# Designing a nanobody against Cas2

The target is the bacterial CRISPR-associated endoribonuclease Cas2.

Target sequence: MYCILVYDISDKRVAKVLKHCRQFLNWIQNSVFEGELTEAKIEEMLIGIKKIIKKEEDSVILFSMQSNKYLKKEILGVEKSQLISNYI

Starting nanobody, numbered sequentially along its chain: QVQLQESGGGLVQAGGSLRLSCAASGRTFSIVMMGWFRQAPGTEREFVAAIIVDAELTYYADSVKGRFTISIDKAKNTVYLQMNSLKPEDTAVYYCAATTWSGGSGTFDYWGQGTQVTVSS

Co-folded model of the target and the binder:
């Protein structure tokens, strides 16, 4: 799956999140990572992010493209830290 | 809240061009990504194109790459879809969509009412 990760993370934690996410995705520019991941690697990455972020302050959105017809969105952090995975 | 209004749909001959617009209003500062989806009768709604607002990074479905271009005017909070080399299979209702930092369920949090695009042979 091709993934696009967008984030807004406190200065206190952003360096740690960047170091973690660089193991999985390419840093494109401020607040954006992207690249190809398996579902297993996506889960591994998100588990690590959840351990670092503070859900009352930080926000992470993961977009996944499985085909040219479908775009999946998953949300971490802020009042809505639970991942919401949907198939369009 | 965010409200989305599409415009620019219509009837065009195959090989022609159209430009769709989507004006966003309300709490637009919270928008992370905007995009276009389309739905033909009897089919599932499909992804067309998306843009990350701040970074202006663009993404396209394979079926439209090279023919469609998404862009944004941040000052107007308006996203455009330039559609060139139109084909009859591009006929659909086109929906603008947006997701925010505080968004909830689903793929995108806010949707427009849609604009009809009809491509005749």
């Amino acid at each position: 799956m091709y993934c696009i990760l967008v984030y807004d993370i406190s200065d206190k934690r952003v360096a740690k999140v960047l170091k973690h996410c660089r193991q999985f995705l390419n840093w494109i520019q401020n607040s954006v990572f992207e690249g190809e991941l398996t579902e297993a690697k996506i889960e591994e990455m998100l588990i690590g992010i959840k351990k670092i972020i503070k859900k009352e302050e930080d926000s992470v959105i993961l977009f996944s493209m499985q085909s040219n017809k479908y775009l999946k969105k998953e949300i971490l952090g802020v009042e809505k830290s639970q991942l919401i995975s949907n198939y369009i | 809240q965010v409200q989305l209004q599409e415009s620019g749909g219509g009837l065009v001959q195959a090989g022609g061009s159209l430009r769709l617009s989507c004006a966003a209003s309300g709490r637009t500062f919270s928008i992370v990504m905007m995009g276009w989806f389309r739905q033909a009768p009897g089919t599932e709604r499909e992804f067309v194109a998306a843009i990350i607002v701040d970074a202006e990074l663009t993404y396209y479905a394979d079926s439209v790459k090279g023919r469609f271009t998404i862009s944004i005017d941040k000052a107007k909070n308006t996203v455009y879809l330039q559609m060139n080399s139109l084909k009859p299979e591009d006929t659909a209702v086109y929906y603008c969509a947006a997701t925010t930092w505080s968004g909830g369920s689903g793929t995108f949090d806010y949707w427009g009412q849609g604009t009809q695009v009809t491509v005749s042979s």

All structures, and all verdicts on whether a mutation strengthens, weakens or preserves binding, are computed rather than measured.

## S to V at position 105

In the binder's CDR3 loop, S105 rests against target I84. What happens if it becomes a hydrophobic V?

Predicted binding is about the same. V105 finds no steady partner, suggesting that the I84 contact matters little. The starting design remains the template, the best design so far, which only an improved variant replaces.

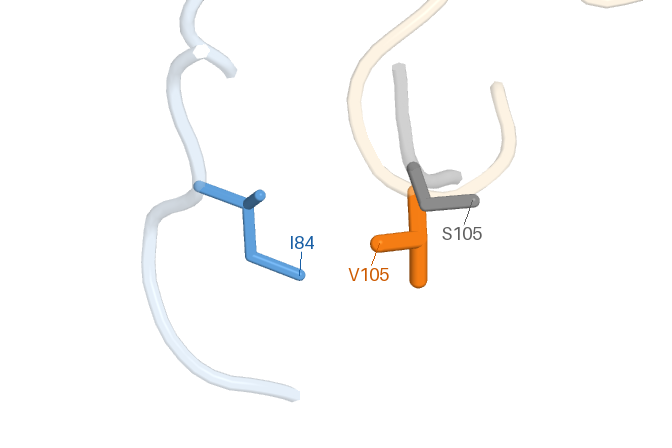
S to V at position 105 beside target I84, with the old side chain gray, the new one orange and the target blue. Only one of the repeated predictions is pictured each time, with dashes for its possible hydrogen bonds; the text follows the consensus of the predictions, so the two can differ.

## M to L at position 33, T to L at position 99

Binder M33 in CDR1 and T99 in CDR3 both touch target F63, and T99 hydrogen-bonds to target K73. Can L serve at both positions?

The pair is predicted to be very harmful, and no reliable pose emerges. Leucine may fit poorly around F63, but neither mutation can be blamed alone.

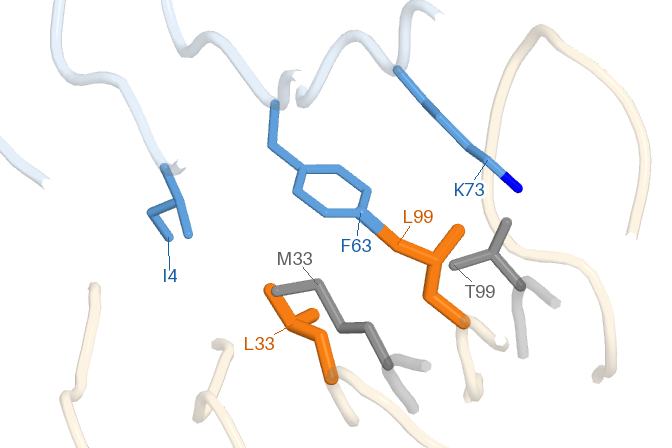
M to L at position 33 and T to L at position 99, near target I4, F63 and K73.

## A to P at position 55

In CDR2, A55 lies against target Q29. How does a rigid P fare there?

It is predicted to be harmless, but is not adopted. P55 keeps Q29 and reaches target V32, so an added contact need not bring a gain.

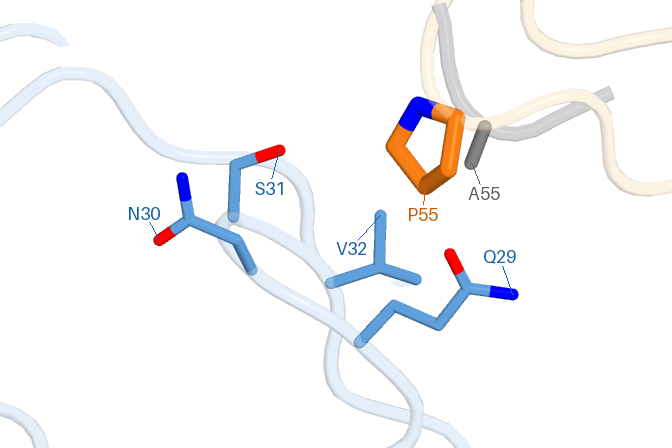
A to P at position 55, near target Q29 and V32.

## G to S at position 104

G104 in CDR3 only grazes target K73, I75 and K80. What does replacing it with S do?

Predicted binding is stronger, and this variant becomes the template. S104 makes a backbone hydrogen bond with K73. Serine is less flexible than glycine and may help settle the loop against that target strand.

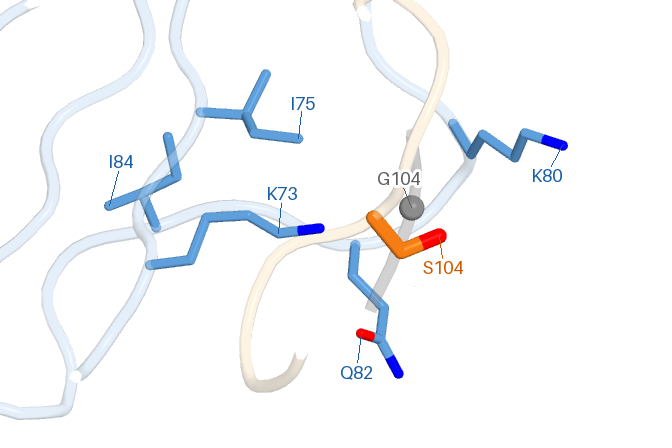
G to S at position 104, near target K73, I75 and K80.

## E to G at position 56

E56 in CDR2 has no lasting contact with the target. Does trading its charged side chain for G matter?

Predicted binding is essentially unchanged, and the template stays. G56 finds no partner either, which probably explains the indifference.

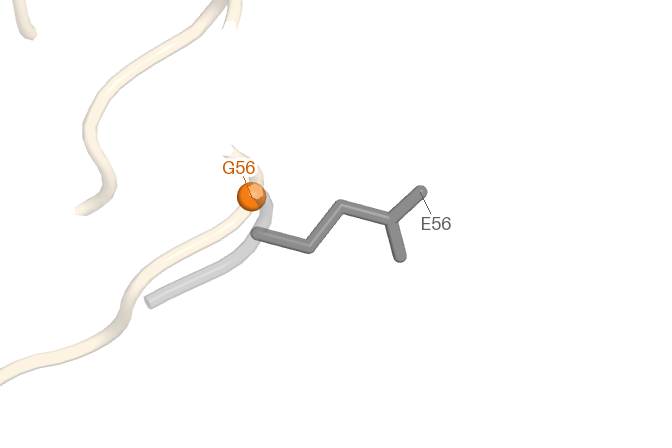
E to G at position 56, with no target residue close enough to draw.

## Y to Q at position 59

Y59 in CDR2 sits against target Y2, I4 and E34, and hydrogen-bonds to E34. Can Q, polar but without a ring, stand in?

Predicted binding is weaker. Q59 touches target Y2 and M65 but loses I4 and E34, and the pose shifts, drawing binder L57 off target I28 and Q29. Tyrosine seems to hold CDR2 in position.

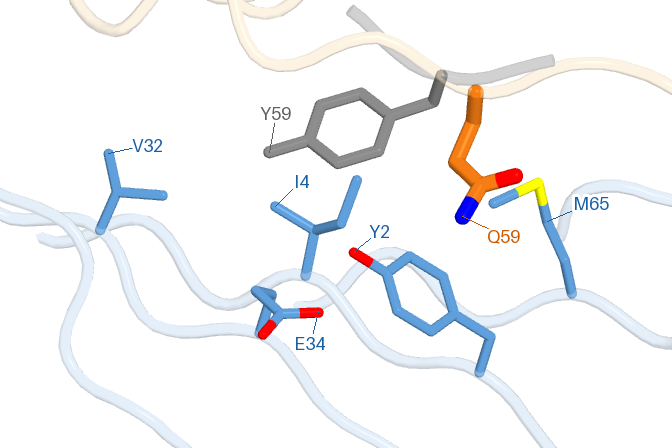
Y to Q at position 59, near target Y2, I4, E34 and M65.

## Y to E at position 59, S to R at position 105

Binder Y59 bonds to target E34, while in this template binder S105 hydrogen-bonds to the backbone of target I75. What if they become charged, as E and R?

Predicted binding is far weaker, with no trustworthy pose. E59 might repel E34, and the long R105 might not fit where serine did, but their effects cannot be separated.

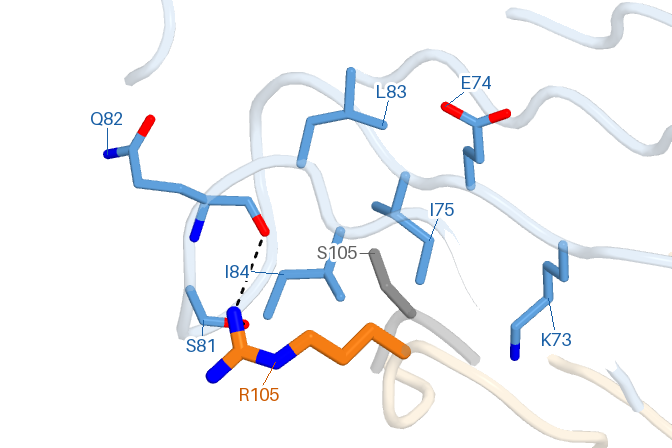
S to R at position 105, near target K73, E74 and I75.

## T to I at position 107

T107 in CDR3 makes a backbone hydrogen bond with target K73. How does I, also branched but nonpolar, compare?

The mutation is predicted to be harmful. The bond survives, and the only loss is between binder L57 and target Q29, so the contacts offer no clear explanation.

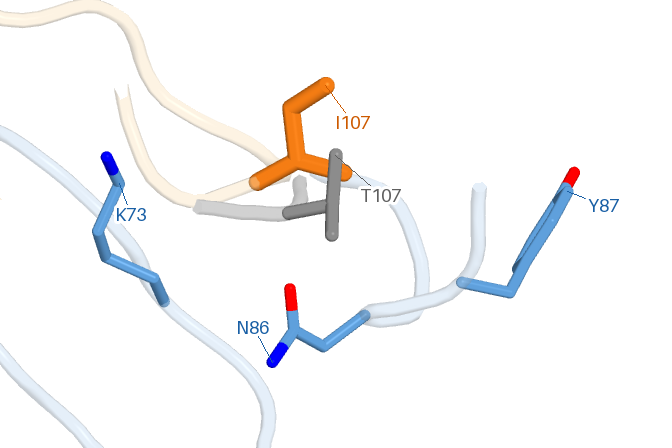
T to I at position 107, near target K73, N86 and Y87.

## Y to F at position 59, D to S at position 109

Binder Y59 hydrogen-bonds to target E34, and D109 in CDR3 forms a salt bridge with target K73. What follows when F removes the hydroxyl and S removes the charge?

This variant has weaker predicted binding. F59 touches target Y2, I4 and L71 but loses E34, S109 scarcely reaches K73, and the pose moves. Either lost polar interaction could be responsible.

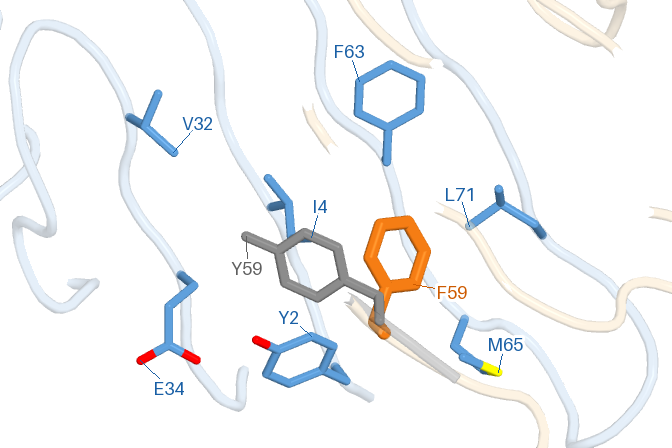
Y to F at position 59, near target Y2, I4, E34 and L71.

## D to R at position 54, S to G at position 102

Neither D54 in CDR2 nor S102 in CDR3 touches the target steadily in this template. What comes of changing them to R and G?

Together they are predicted to be helpful, and both enter the template. R54 has no steady partner, but binder G102 and G103 now hydrogen-bond to target K80, backbone to backbone. Glycine may permit the necessary loop shape, though a contribution from R54 cannot be excluded.

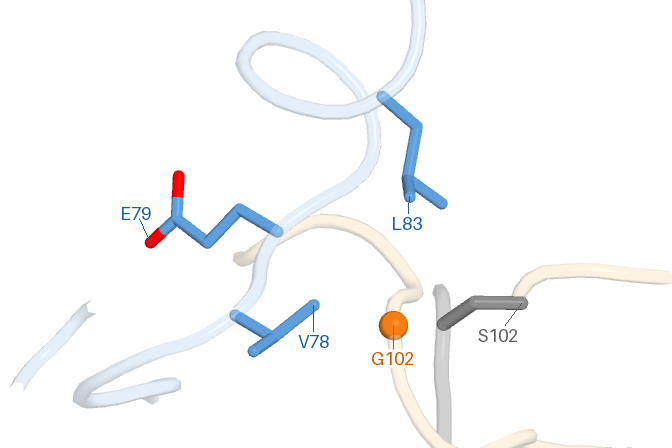
S to G at position 102, near target V78, E79 and L83.

## G to Q at position 103, S to Y at position 105

In CDR3, G103 bonds to the backbone of target K80, and S105 to that of target I75. How does the loop respond to the larger Q and Y?

Predicted binding is much weaker. Q103 merely brushes target V78, Y105 skims target Q82, and binder S104 loses its bond to target K73. The added bulk probably keeps the loop from lying close.

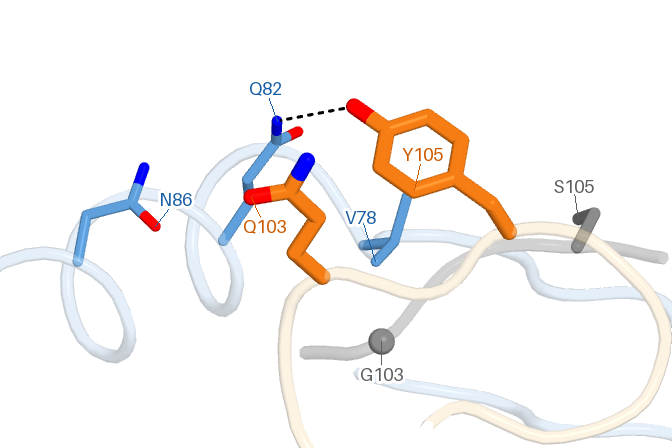
G to Q at position 103 and S to Y at position 105, near target V78, Q82 and N86, with the old binder laid onto the new pose.

## G to A at position 102, S to G at position 105

Binder G102 and S105 bond to the target backbone at K80 and I75, respectively. Do changes as small as A and G register?

They are predicted to be harmful in combination. Those bonds vanish, as does the one from binder G103 to K80. Alanine may restrict the turn, while glycine lacks the hydroxyl that held I75.

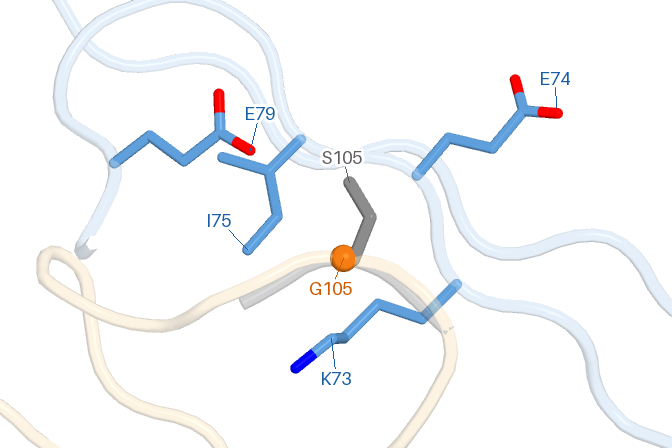
S to G at position 105, near target K73, E74 and I75.

## G to D at position 103

Binder G103 pairs with the backbone of target K80. What does an acidic D do near this lysine?

The mutation is predicted to be very harmful. D103 only grazes target E79, the K80 bonds disappear, and binder S104 lets go of target K73. Since the variant with Q here also fared badly, the loop likely needs glycine's small size or flexibility.

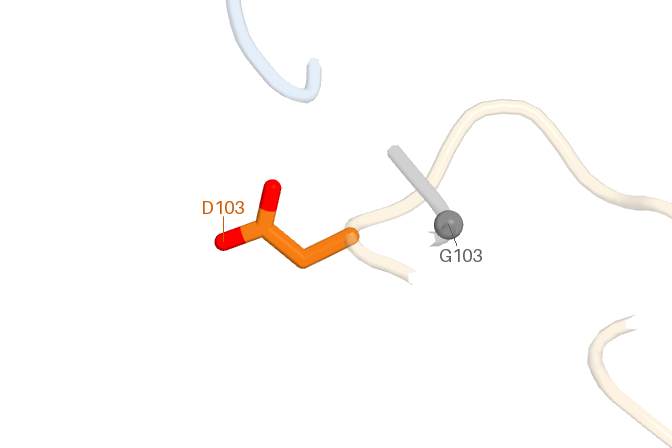
G to D at position 103, with the old binder laid onto the new pose and no target residue close enough to draw.

## T to A at position 99, F to M at position 108

In CDR3, T99 lies against target F63 and K73, and F108 against target F63 and L71. What is the effect of a smaller A and a flexible M?

Predicted binding is stronger, and both mutations are carried forward. A99 keeps its partners, while M108 only skims L71 and K73. Binder V32 now reaches F63, and binder I52 moves from target V32 to target I4. Less bulk may let the hydrophobic surfaces settle together, though neither mutation can take sole credit.

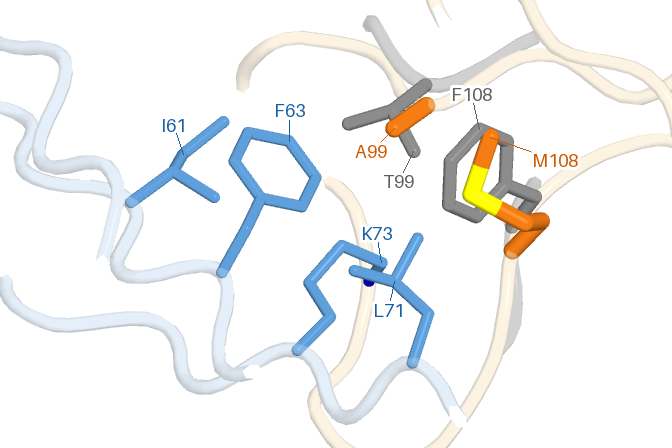
T to A at position 99 and F to M at position 108, near target F63, L71 and K73.

## A to V at position 55, S to G at position 104

Binder A55 touches target Q29, and binder S104 has a backbone bond with target K73. What if the first grows to V and the second returns to G?

The result is weaker predicted binding. V55 adds target N30 and V32, and G104 keeps the bond, but binder L57 and Y59 lose packing against target V32 and E34, respectively. Valine may crowd its neighbors, or glycine may loosen CDR3.

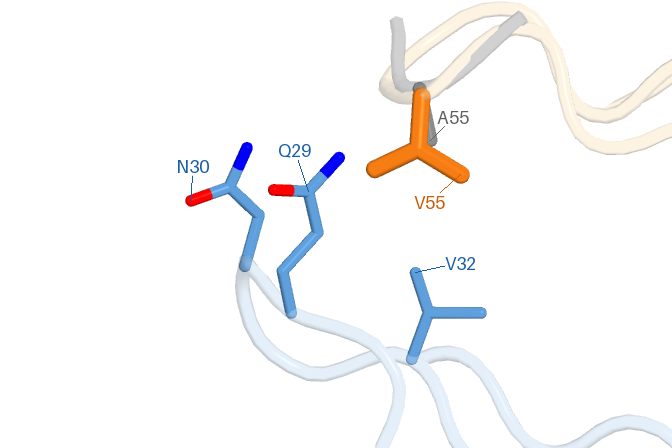
A to V at position 55, near target Q29, N30 and V32.

## T to N at position 100, S to V at position 105

In CDR3, T100 hardly touches target I61, while S105 bonds to the backbone of target I75. How do N and V fare in this template?

Predicted binding is far weaker. N100 stays marginal, V105 cannot make serine's bond, and binder G102 and G103 lose target K80. Valine was harmless before S105 engaged I75, so its effect may depend on the surrounding loop, although N100 could also be responsible.

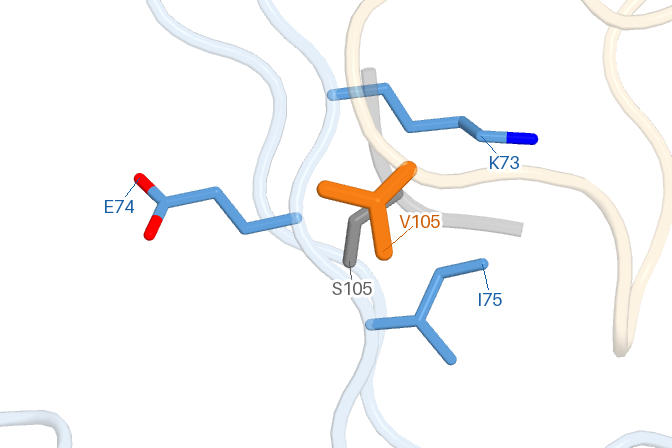
S to V at position 105, near target K73, E74 and I75.

## A to Y at positions 55 and 99

Binder A55 contacts target Q29, and binder A99 contacts target F63 and K73. What does a large aromatic Y at each site do?

This pair is predicted to be very harmful. Both tyrosines keep those partners, and Y55 adds target N30 and V32. However, binder V32, I52 and G102 lose target I61, I4 and K80, respectively, suggesting that the rings displace other parts of the interface.

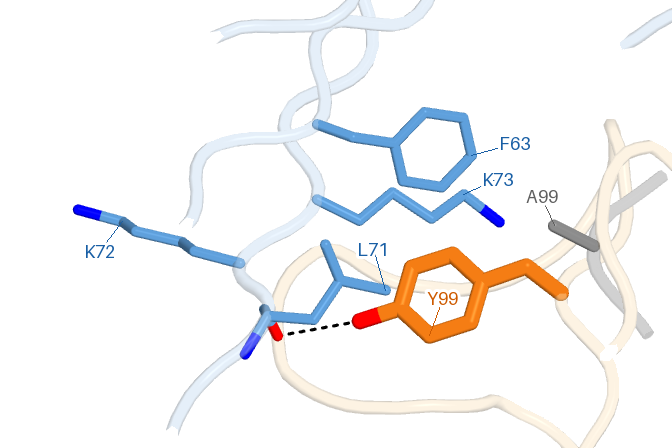
A to Y at position 99, near target F63, L71 and K73.

## The final design

The best design combines D to R at position 54, T to A at position 99, S to G at position 102, G to S at position 104 and F to M at position 108. Its predicted binding is far stronger than the starting design's, with moderate confidence in the modelled interface.

Final sequence: QVQLQESGGGLVQAGGSLRLSCAASGRTFSIVMMGWFRQAPGTEREFVAAIIVRAELTYYADSVKGRFTISIDKAKNTVYLQMNSLKPEDTAVYYCAAATWGGSSGTMDYWGQGTQVTVSS

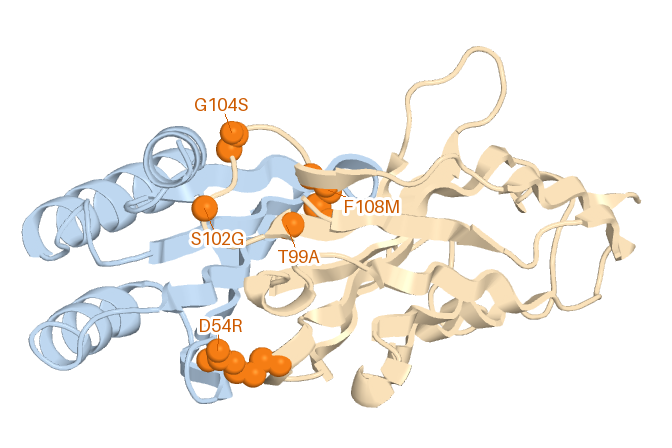
The final complex, with the target pale blue, the binder pale orange and the mutated side chains as orange spheres.

## What this target wants from a binder

The predictions favor a CDR3 that lies close enough to hydrogen-bond along target K73, I75 and K80. That calls for glycine at binder positions 102 and 103, serine at 104 and 105, and threonine over isoleucine at 107. An acidic residue at 109 supplies a salt bridge to K73.

They also favor covering the target's hydrophobic strands, around I4, V6, I61, F63, M65 and L71. Binder V32, M33, F47, I52 and W101 provide much of this cover, though none was varied alone. Binder position 59 suits tyrosine, whose ring packs while its hydroxyl bonds to target E34, and a small residue at 99 works well alongside methionine at 108.

Binder position 56 tolerates glycine and position 55 tolerates proline, without predicted gain. The predictions argue against adding a side chain at 103, replacing Y59, or removing S105 once it holds the target backbone. Bulk at 99 also looks unfavorable, though it was tried only alongside other mutations.